# Fitting a minibinder to a nitroreductase domain

A methionine sits at the heart of the site we are looking at, offering its flexible, oily side chain from one of the target's helices. Around it lie leucines, alanines and prolines, along with histidines and an arginine. The target is a nitroreductase domain-containing protein from Streptosporangiaceae, and its partner is a helical minibinder of 64 residues.

Here is the target: MTVLALRQATRFYRPVGIDQATMAGVLQAPSSARAALSTAETVPHVQILAAAYRVEGLRPGLYDVDPAGTRVTFLVDLPPAREWLLQDEFANAPLVTVVTCDLPAVAAAGAHAHRMVMHQAGVAAHSMWLAAGGRGLSGSIFGGLVPWGMPLSGFRPGGTRSPLLAFACGLPISDPAISPWGTAGGWTGGS

And here is the starting binder: MTALERLQELYDKYGGSGEDLYVTFFAAQYETLMYFSDLYSEEDQEEIAQDILDDFEEYLKKNN

Co-folded model of the target and the binder:
């Protein structure tokens, strides 16, 4: 089975958790990808939040992820899924990661900074998807977040973590055969 | 037609979730721009929208 076949989007996950080593493997992937991007010193780098729903030994919650992906710090309890996810079935995943930035600061730097942080977000989410696949998980990258419903978002007082892109991962509920092009098979769960 | 208007047309046509990684990323970029549009001048919005269009139209050309 190829890596491309493993990357079909998955919306529906078994009600089982993942261990912390698996979570760590996913969260460390952006560190390598970020190093390859080289720094634009005037543009804030993206930051990762982890919504841990079912990670063995970890209190369910929203966690800050350090730049290397080796430490997580509990921030707040997770809000009800429907308050921050347009497609609330993603909260059935044991782990949802959110790529964020201080978007007001990015906007003050101009359109180039916006472009750079969106590319950073895409690379980060994709690296996590590849890492999850290499560990036997399925996943889905998605953007259907409700920014005003997410804790720490720039829509909330004092928030500096505006969501750009998200990634859900876990063991899938019995999916159709995986295809090499990343289409059709992932849509059986609806939109 | 402005870049933002063209982008909305493509989003309406292709912007369903989850079929293809590039379509998903395109949709996420449009949604982010729309949710946070008040942070940007009209000029910056058009520049951002044009960048998104250029990338997605290139993808469509290669994959259609």

Every gain, loss and neutral result that follows is a computational estimate, as is every structure; none is measured.

At the start, the binder's second helix runs from L21, against target H126, W129 and I141, past F25, Q29 and T32 on target M118, to F36 and L39 on target L103. Its third helix lies by target A111, H114 and R115. Each design is made from the running best and compared with it.

## The patch around target L103

We begin with F36H. Binder F36 nestles among target L103, P147, F155 and S162. Histidine here is predicted to weaken binding, so we keep the starting design.

H36 holds on to target L103 and meets W148, but gives up its other partners. The binder shifts, bringing its Q29 and T32 to target H114 and its A28 to target L165, while its E47 leaves target A111. A smaller, more polar ring probably suits this greasy patch less well.

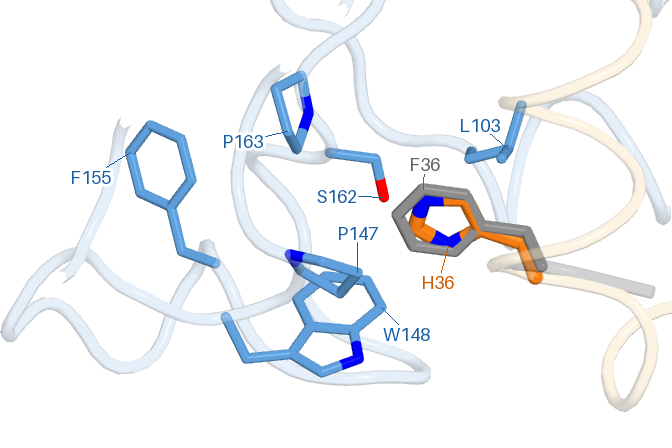
F36H is shown with target L103, P147, W148 and F155, with the old side chain gray, the new one orange and target residues blue. Only one of the repeated predictions is pictured each time, with dashes for its possible hydrogen bonds; some don't hold up in repeat predictions, and the text doesn't count them.

The next design combines E19L, F36Q and E47Y. Binder E19 is a loop residue with no stable partner, F36 occupies the patch we just saw, and E47 rests on target A111. Together these mutations are expected to reduce affinity sharply, and we set them aside. The binder can no longer be placed reliably. Trading an aromatic ring for a polar amide is a plausible cause, although we cannot separate it from the other changes.

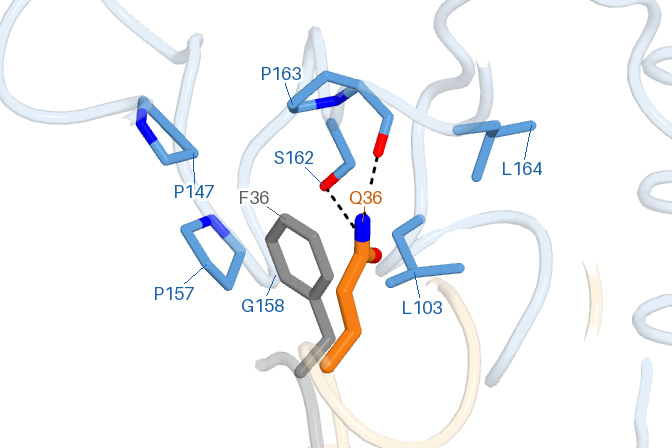
F36Q appears beside target L103, P147, S162 and P163.

Now consider E19I, E31M, F36Y and I48S. Besides the same loop residue and phenylalanine, this changes binder E31, which grazes target G143 and G144, and binder I48, which lies against target A111 and H114. The prediction is much weaker binding, and the starting design stays. With no dependable arrangement to inspect, we might suspect the loss of isoleucine's nonpolar surface, but no single mutation can be blamed.

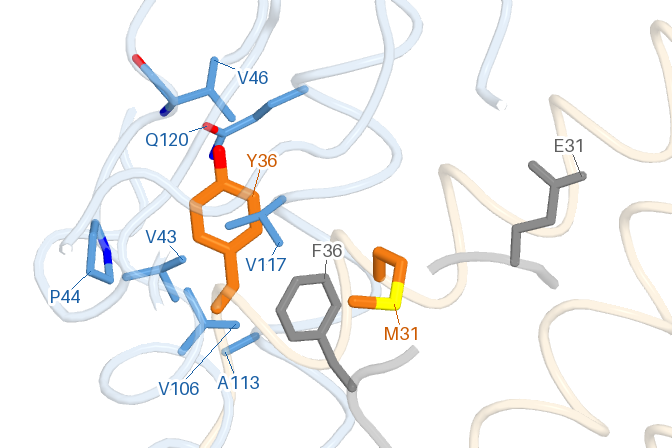
F36Y and E31M are overlaid on the earlier design's pose, with target V43, P44, V106 and V117 among the residues drawn.

## The second helix and the loop leading into it

S17G removes the side chain of a binder loop residue that makes no lasting contact with the target. Affinity is expected to stay about the same, so we retain serine. Glycine finds no partner either, which may be why the swap matters so little.

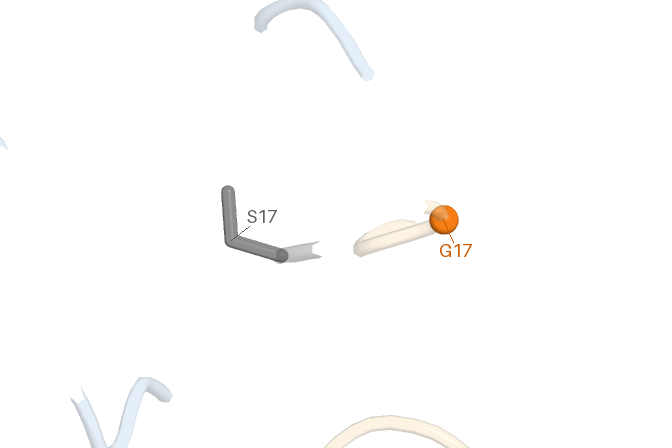
S17G is shown with the old binder laid onto the new pose and no target residue near enough to draw.

What about Y22D? Binder Y22 belongs to the second helix and likewise has no regular partner on the target. This mutation is predicted to strengthen binding, and it enters the running best.

D22 does not engage the target either, so contacts do not explain the gain. An acidic residue near the start of a helix can stabilize it, but that is only a possibility here.

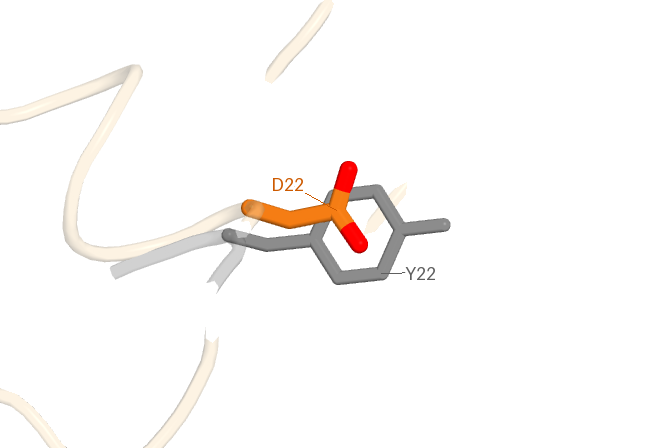
Y22D is seen with no target residue within drawing distance.

With D22 in place, we try A28F, Y35D, F36Q and I48N. Binder A28 only brushes target G143, L164 and L165. The binder's Y35 leans on target P147, its F36 on target L103 and S162, and its I48 on target A111 and H114. A large drop in affinity is expected, and none of these changes is kept.

No trustworthy placement emerges. Turning several hydrophobic side chains polar probably strips away useful packing, and the new phenylalanine may add crowding.

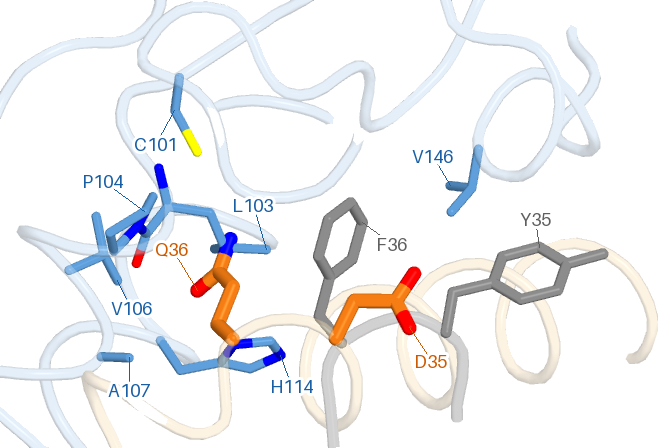
F36Q and Y35D are superimposed on the earlier design's pose, near target L103, P104, H114 and V146.

L21P alters the beginning of the binder's second helix, where leucine sits against target H126 and I141. Proline is predicted to weaken binding, so leucine stays. P21 touches target W129 instead of those partners. Its short ring likely cannot match leucine's reach, and it also constrains the backbone.

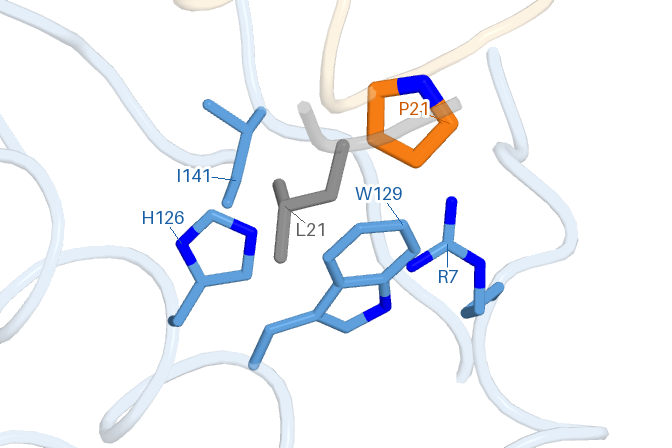
L21P is drawn with target R7, H126, W129 and I141.

Back in the binder's loop, S17D puts a negative charge in place of the serine that stands clear of the target. Predicted binding is essentially unchanged, and the running best stands. The aspartate also stays unengaged, consistent with a position that contributes little to the interface.

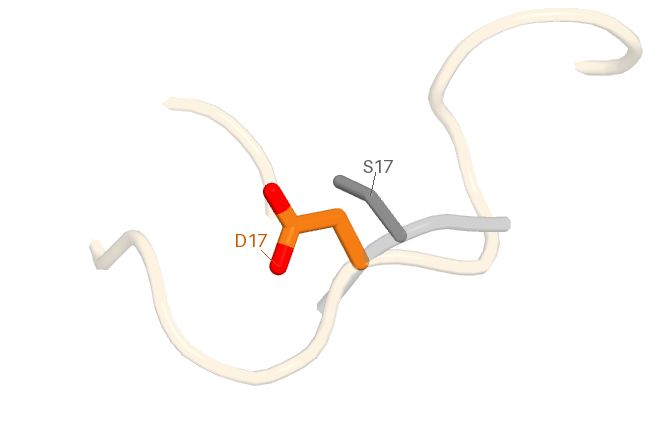
S17D is pictured without target residues, as none lies close enough.

The following design joins S17N with A28V and D44S. Binder S17 is free of the target, A28 skims target G143, L164 and L165, and binder D44, in the third helix, lightly meets target G110 and A111. This set is expected to reduce affinity greatly and is dropped.

Binder N17 remains free, S44 just reaches target A111, and V28 now presses on target L165. But the binder moves, and its L21 loses target H126. That movement may cost more than the new packing earns, though we cannot say which mutation drives it.

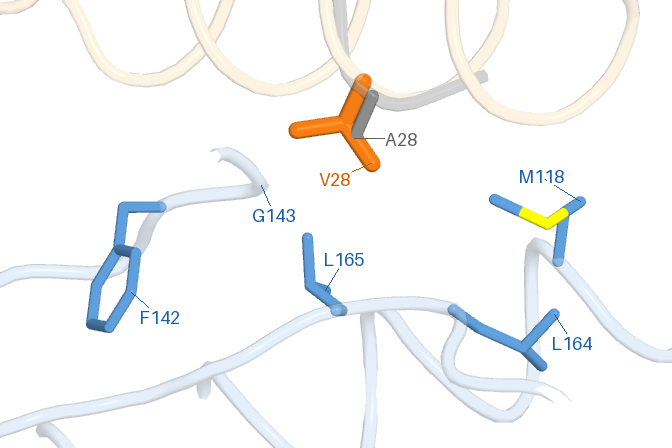
A28V sits among target M118, F142, G143, L164 and L165.

## The flanks, by target A111 and R7

I48V trims a carbon from the binder side chain that covers target A111 and H114. Weaker binding is predicted, and we keep isoleucine.

V48 has the same partners, so the differences lie elsewhere. Binder T32 gains target H114, but binder F25 loses target L165, binder L39 loses target A107, and a salt bridge from binder D51 to target R115 disappears. Isoleucine's extra bulk may help seat both helices.

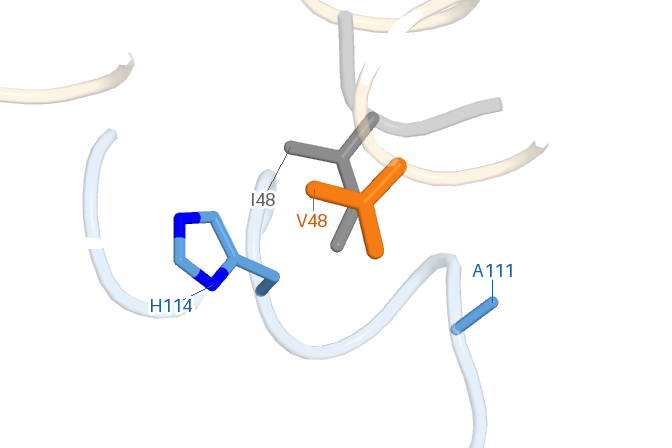
I48V faces target A111 and H114.

On the other flank, G18S adds a side chain to a binder loop glycine that glances off target R7. We expect no real change in affinity, and glycine remains. The serine has no persistent contact, suggesting that the original touch is worth little.

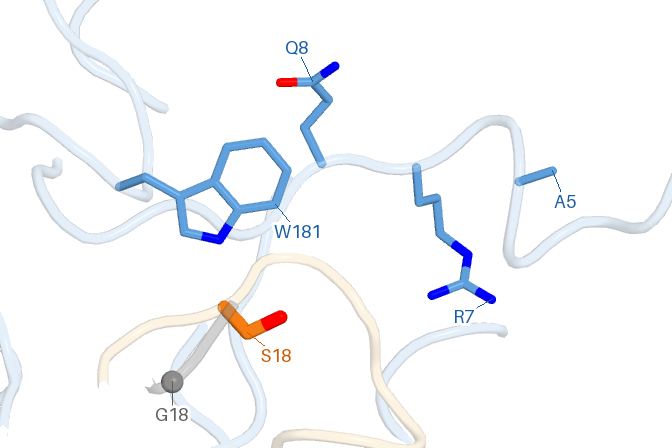
G18S is shown near target A5, R7, Q8 and W181.

## The core around target M118 and L165, and its rim

Take Y11D, A28I, L39M and D44S together. Binder Y11, in the first helix, has no steady partner, while L39 fits against target L103, P104 and A107. The binder's A28 and D44 make only their faint contacts, around target L165 and A111 respectively. The combination is predicted to weaken binding severely, and we discard it.

The binder's position is too uncertain to read contacts from. Losing Y11 could disturb its fold, or methionine could fit less snugly than leucine. D44S has now appeared in two poor designs, but never alone.

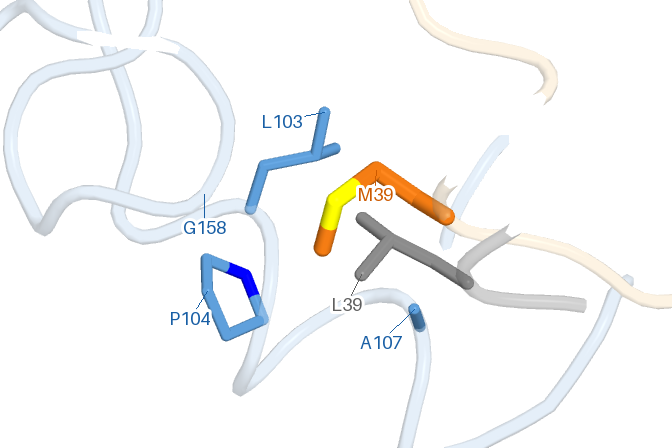
L39M is set against target L103, P104, A107 and G158.

Next come A28I, T32V and F36Y, all along the binder's second helix. The alanine hovers by target G143, L164 and L165, the threonine lies on target M118, and the phenylalanine meets target L103 and S162. These mutations are expected to enhance affinity, and all three join D22 in the running best.

Binder I28 now fills space against target F142, G143 and L165. V32 keeps target M118 and adds target L164, while Y36 preserves the old ring's partners. The binder shifts, lifting its T24 off target I141 and its Q29 off target M118. Fuller hydrophobic packing is the likely benefit, with credit going to the group. Notice that A28I and F36Y both appeared in much poorer designs: a combination's result is no verdict on each member.

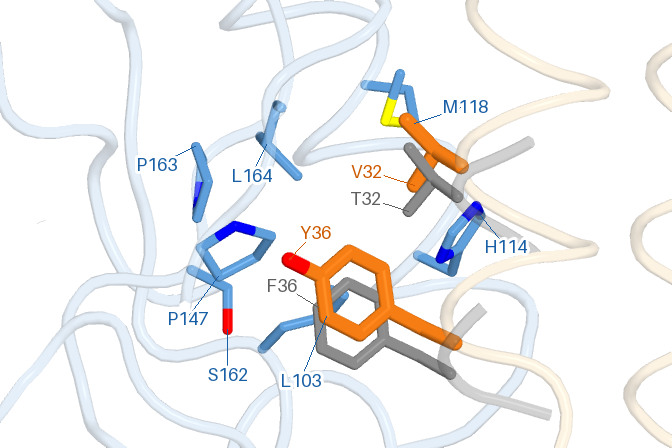
F36Y and T32V are displayed with target L103, M118, S162, P163 and L164.

From there we try D44W, at a binder aspartate that now rests on target A111. Tryptophan is predicted to weaken binding greatly, so D44 is retained. The complex has no convincing arrangement, leaving the cause uncertain. The large ring may be hard to accommodate, or the aspartate may help stabilize the start of the third helix.

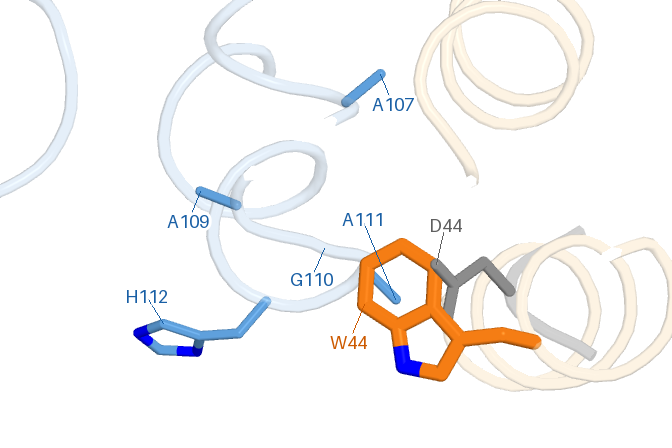
D44W is laid onto the earlier design's pose beside target A107, G110, A111 and H112.

Another design brings I28M, Y35F, D44F and I48V. The binder's I28 contacts target F142, G143 and L165, and its Y35 contacts target P147. Its D44 and I48 share target A111, with the isoleucine also on target H114. Here the expectation is reduced affinity, and the running best holds.

Yet the new contacts look generous. M28 meets target M118, L164 and L165; F35 adds target W148; F44 spreads over target A107, G110, A111 and H114; and V48 keeps its partners. As the binder shifts, its T24 and Q29 regain their earlier contacts, but its F25 trades target L165 for H119 and its V32 loses target M118. Extra contact at the rim may not repay a disturbed core, and I48V was already unfavorable alone.

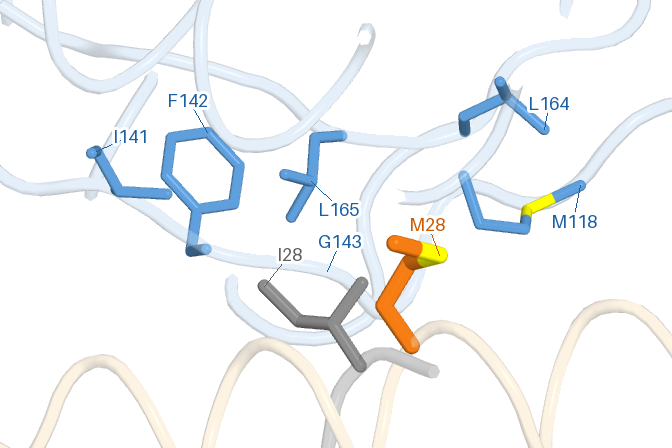
I28M is surrounded by target M118, F142, G143, L164 and L165.

Now we make E19D, F25V, Y36F and E47A. Binder E19 flicks past target R7, Q8 and A9, and binder F25 lies across target M118, G122 and L165. Y36 touches target L103 and S162, and E47 touches target A111. Binding is predicted to be far weaker, so nothing carries forward.

In the shifted complex, V25 has no stable contact, while D19 and A47 scarcely reach target P180 and A111 respectively. F36 still packs, against target L103, F155 and S162. The lost ring at binder position 25 is the leading suspect, though it is not tested alone.

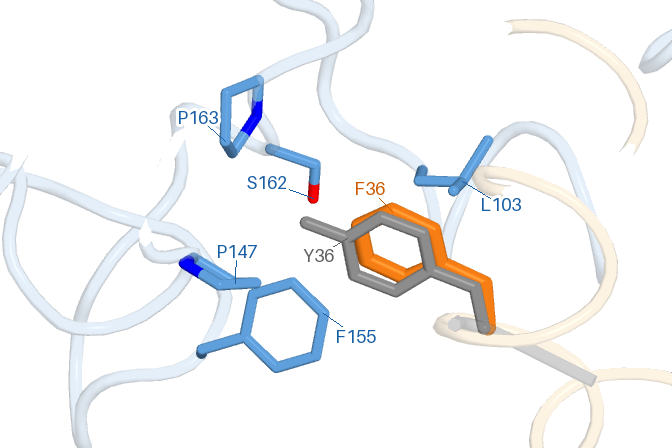
Y36F is viewed with target L103, P147, F155, S162 and P163.

## The edge by target G143 and P147

We turn to E9K, E31Q, Y35R and L53A. Binder E9 and L53, in the first and third helices, lack regular target partners. E31 sits at the fringe of target G143 and G144, and Y35 lies on target P147. This design is predicted to strengthen binding and becomes the running best.

Binder R35 still packs against target P147 and also forms a hydrogen bond to the backbone of target G143. Q31 only grazes that glycine, and K9 and A53 remain unengaged. Arginine plausibly suits this edge because its stem can cover proline while its tip reaches a carbonyl, but the other mutations may contribute too.

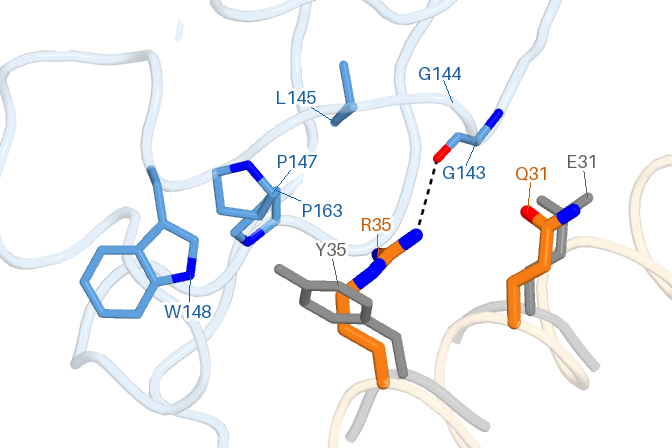
Y35R and E31Q appear alongside target G143, G144, L145, P147 and W148.

## The interface as a whole

That design is the best overall, and it is expected to have far higher affinity than the start. It carries E9K, Y22D, A28I, E31Q, T32V, Y35R, F36Y and L53A.

Its sequence is: MTALERLQKLYDKYGGSGEDLDVTFFAIQYQVLMRYSDLYSEEDQEEIAQDIADDFEEYLKKNN

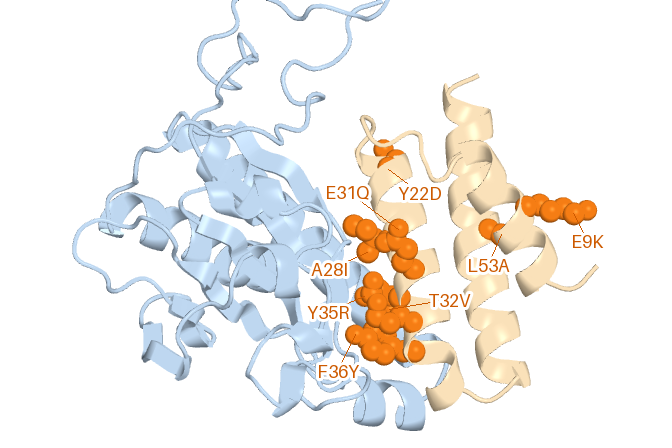
The final complex has the target in pale blue and the binder in pale orange, with side chains that differ from the start as orange spheres.

So what does this target want? The predictions favor a hydrophobic stripe along the binder's second helix: leucine at 21 for target H126 and I141, an aromatic ring at 25 over target M118, and branched side chains at 28 and 32 for target F142, L164 and L165. The stripe continues to target L103 with leucine at 39 and phenylalanine or tyrosine at 36. In the final model, that tyrosine also hydrogen bonds to the backbone of target P163.

Around the stripe, they favor isoleucine at binder position 48, aspartate at 22 away from the contacts, and a polar rim. There, binder R35 bonds to the target backbone, binder Y40 bonds to target H114, and binder D51 and D55 form salt bridges with target R115, although those last three binder positions are never varied.

The predictions argue against proline at binder position 21, histidine at 36, tryptophan at 44 and valine at 48. Less directly, they discourage shrinking 25, putting glutamine at 36 or making 48 polar. Above all, they favor added packing that leaves the binder well seated around the target's central methionine.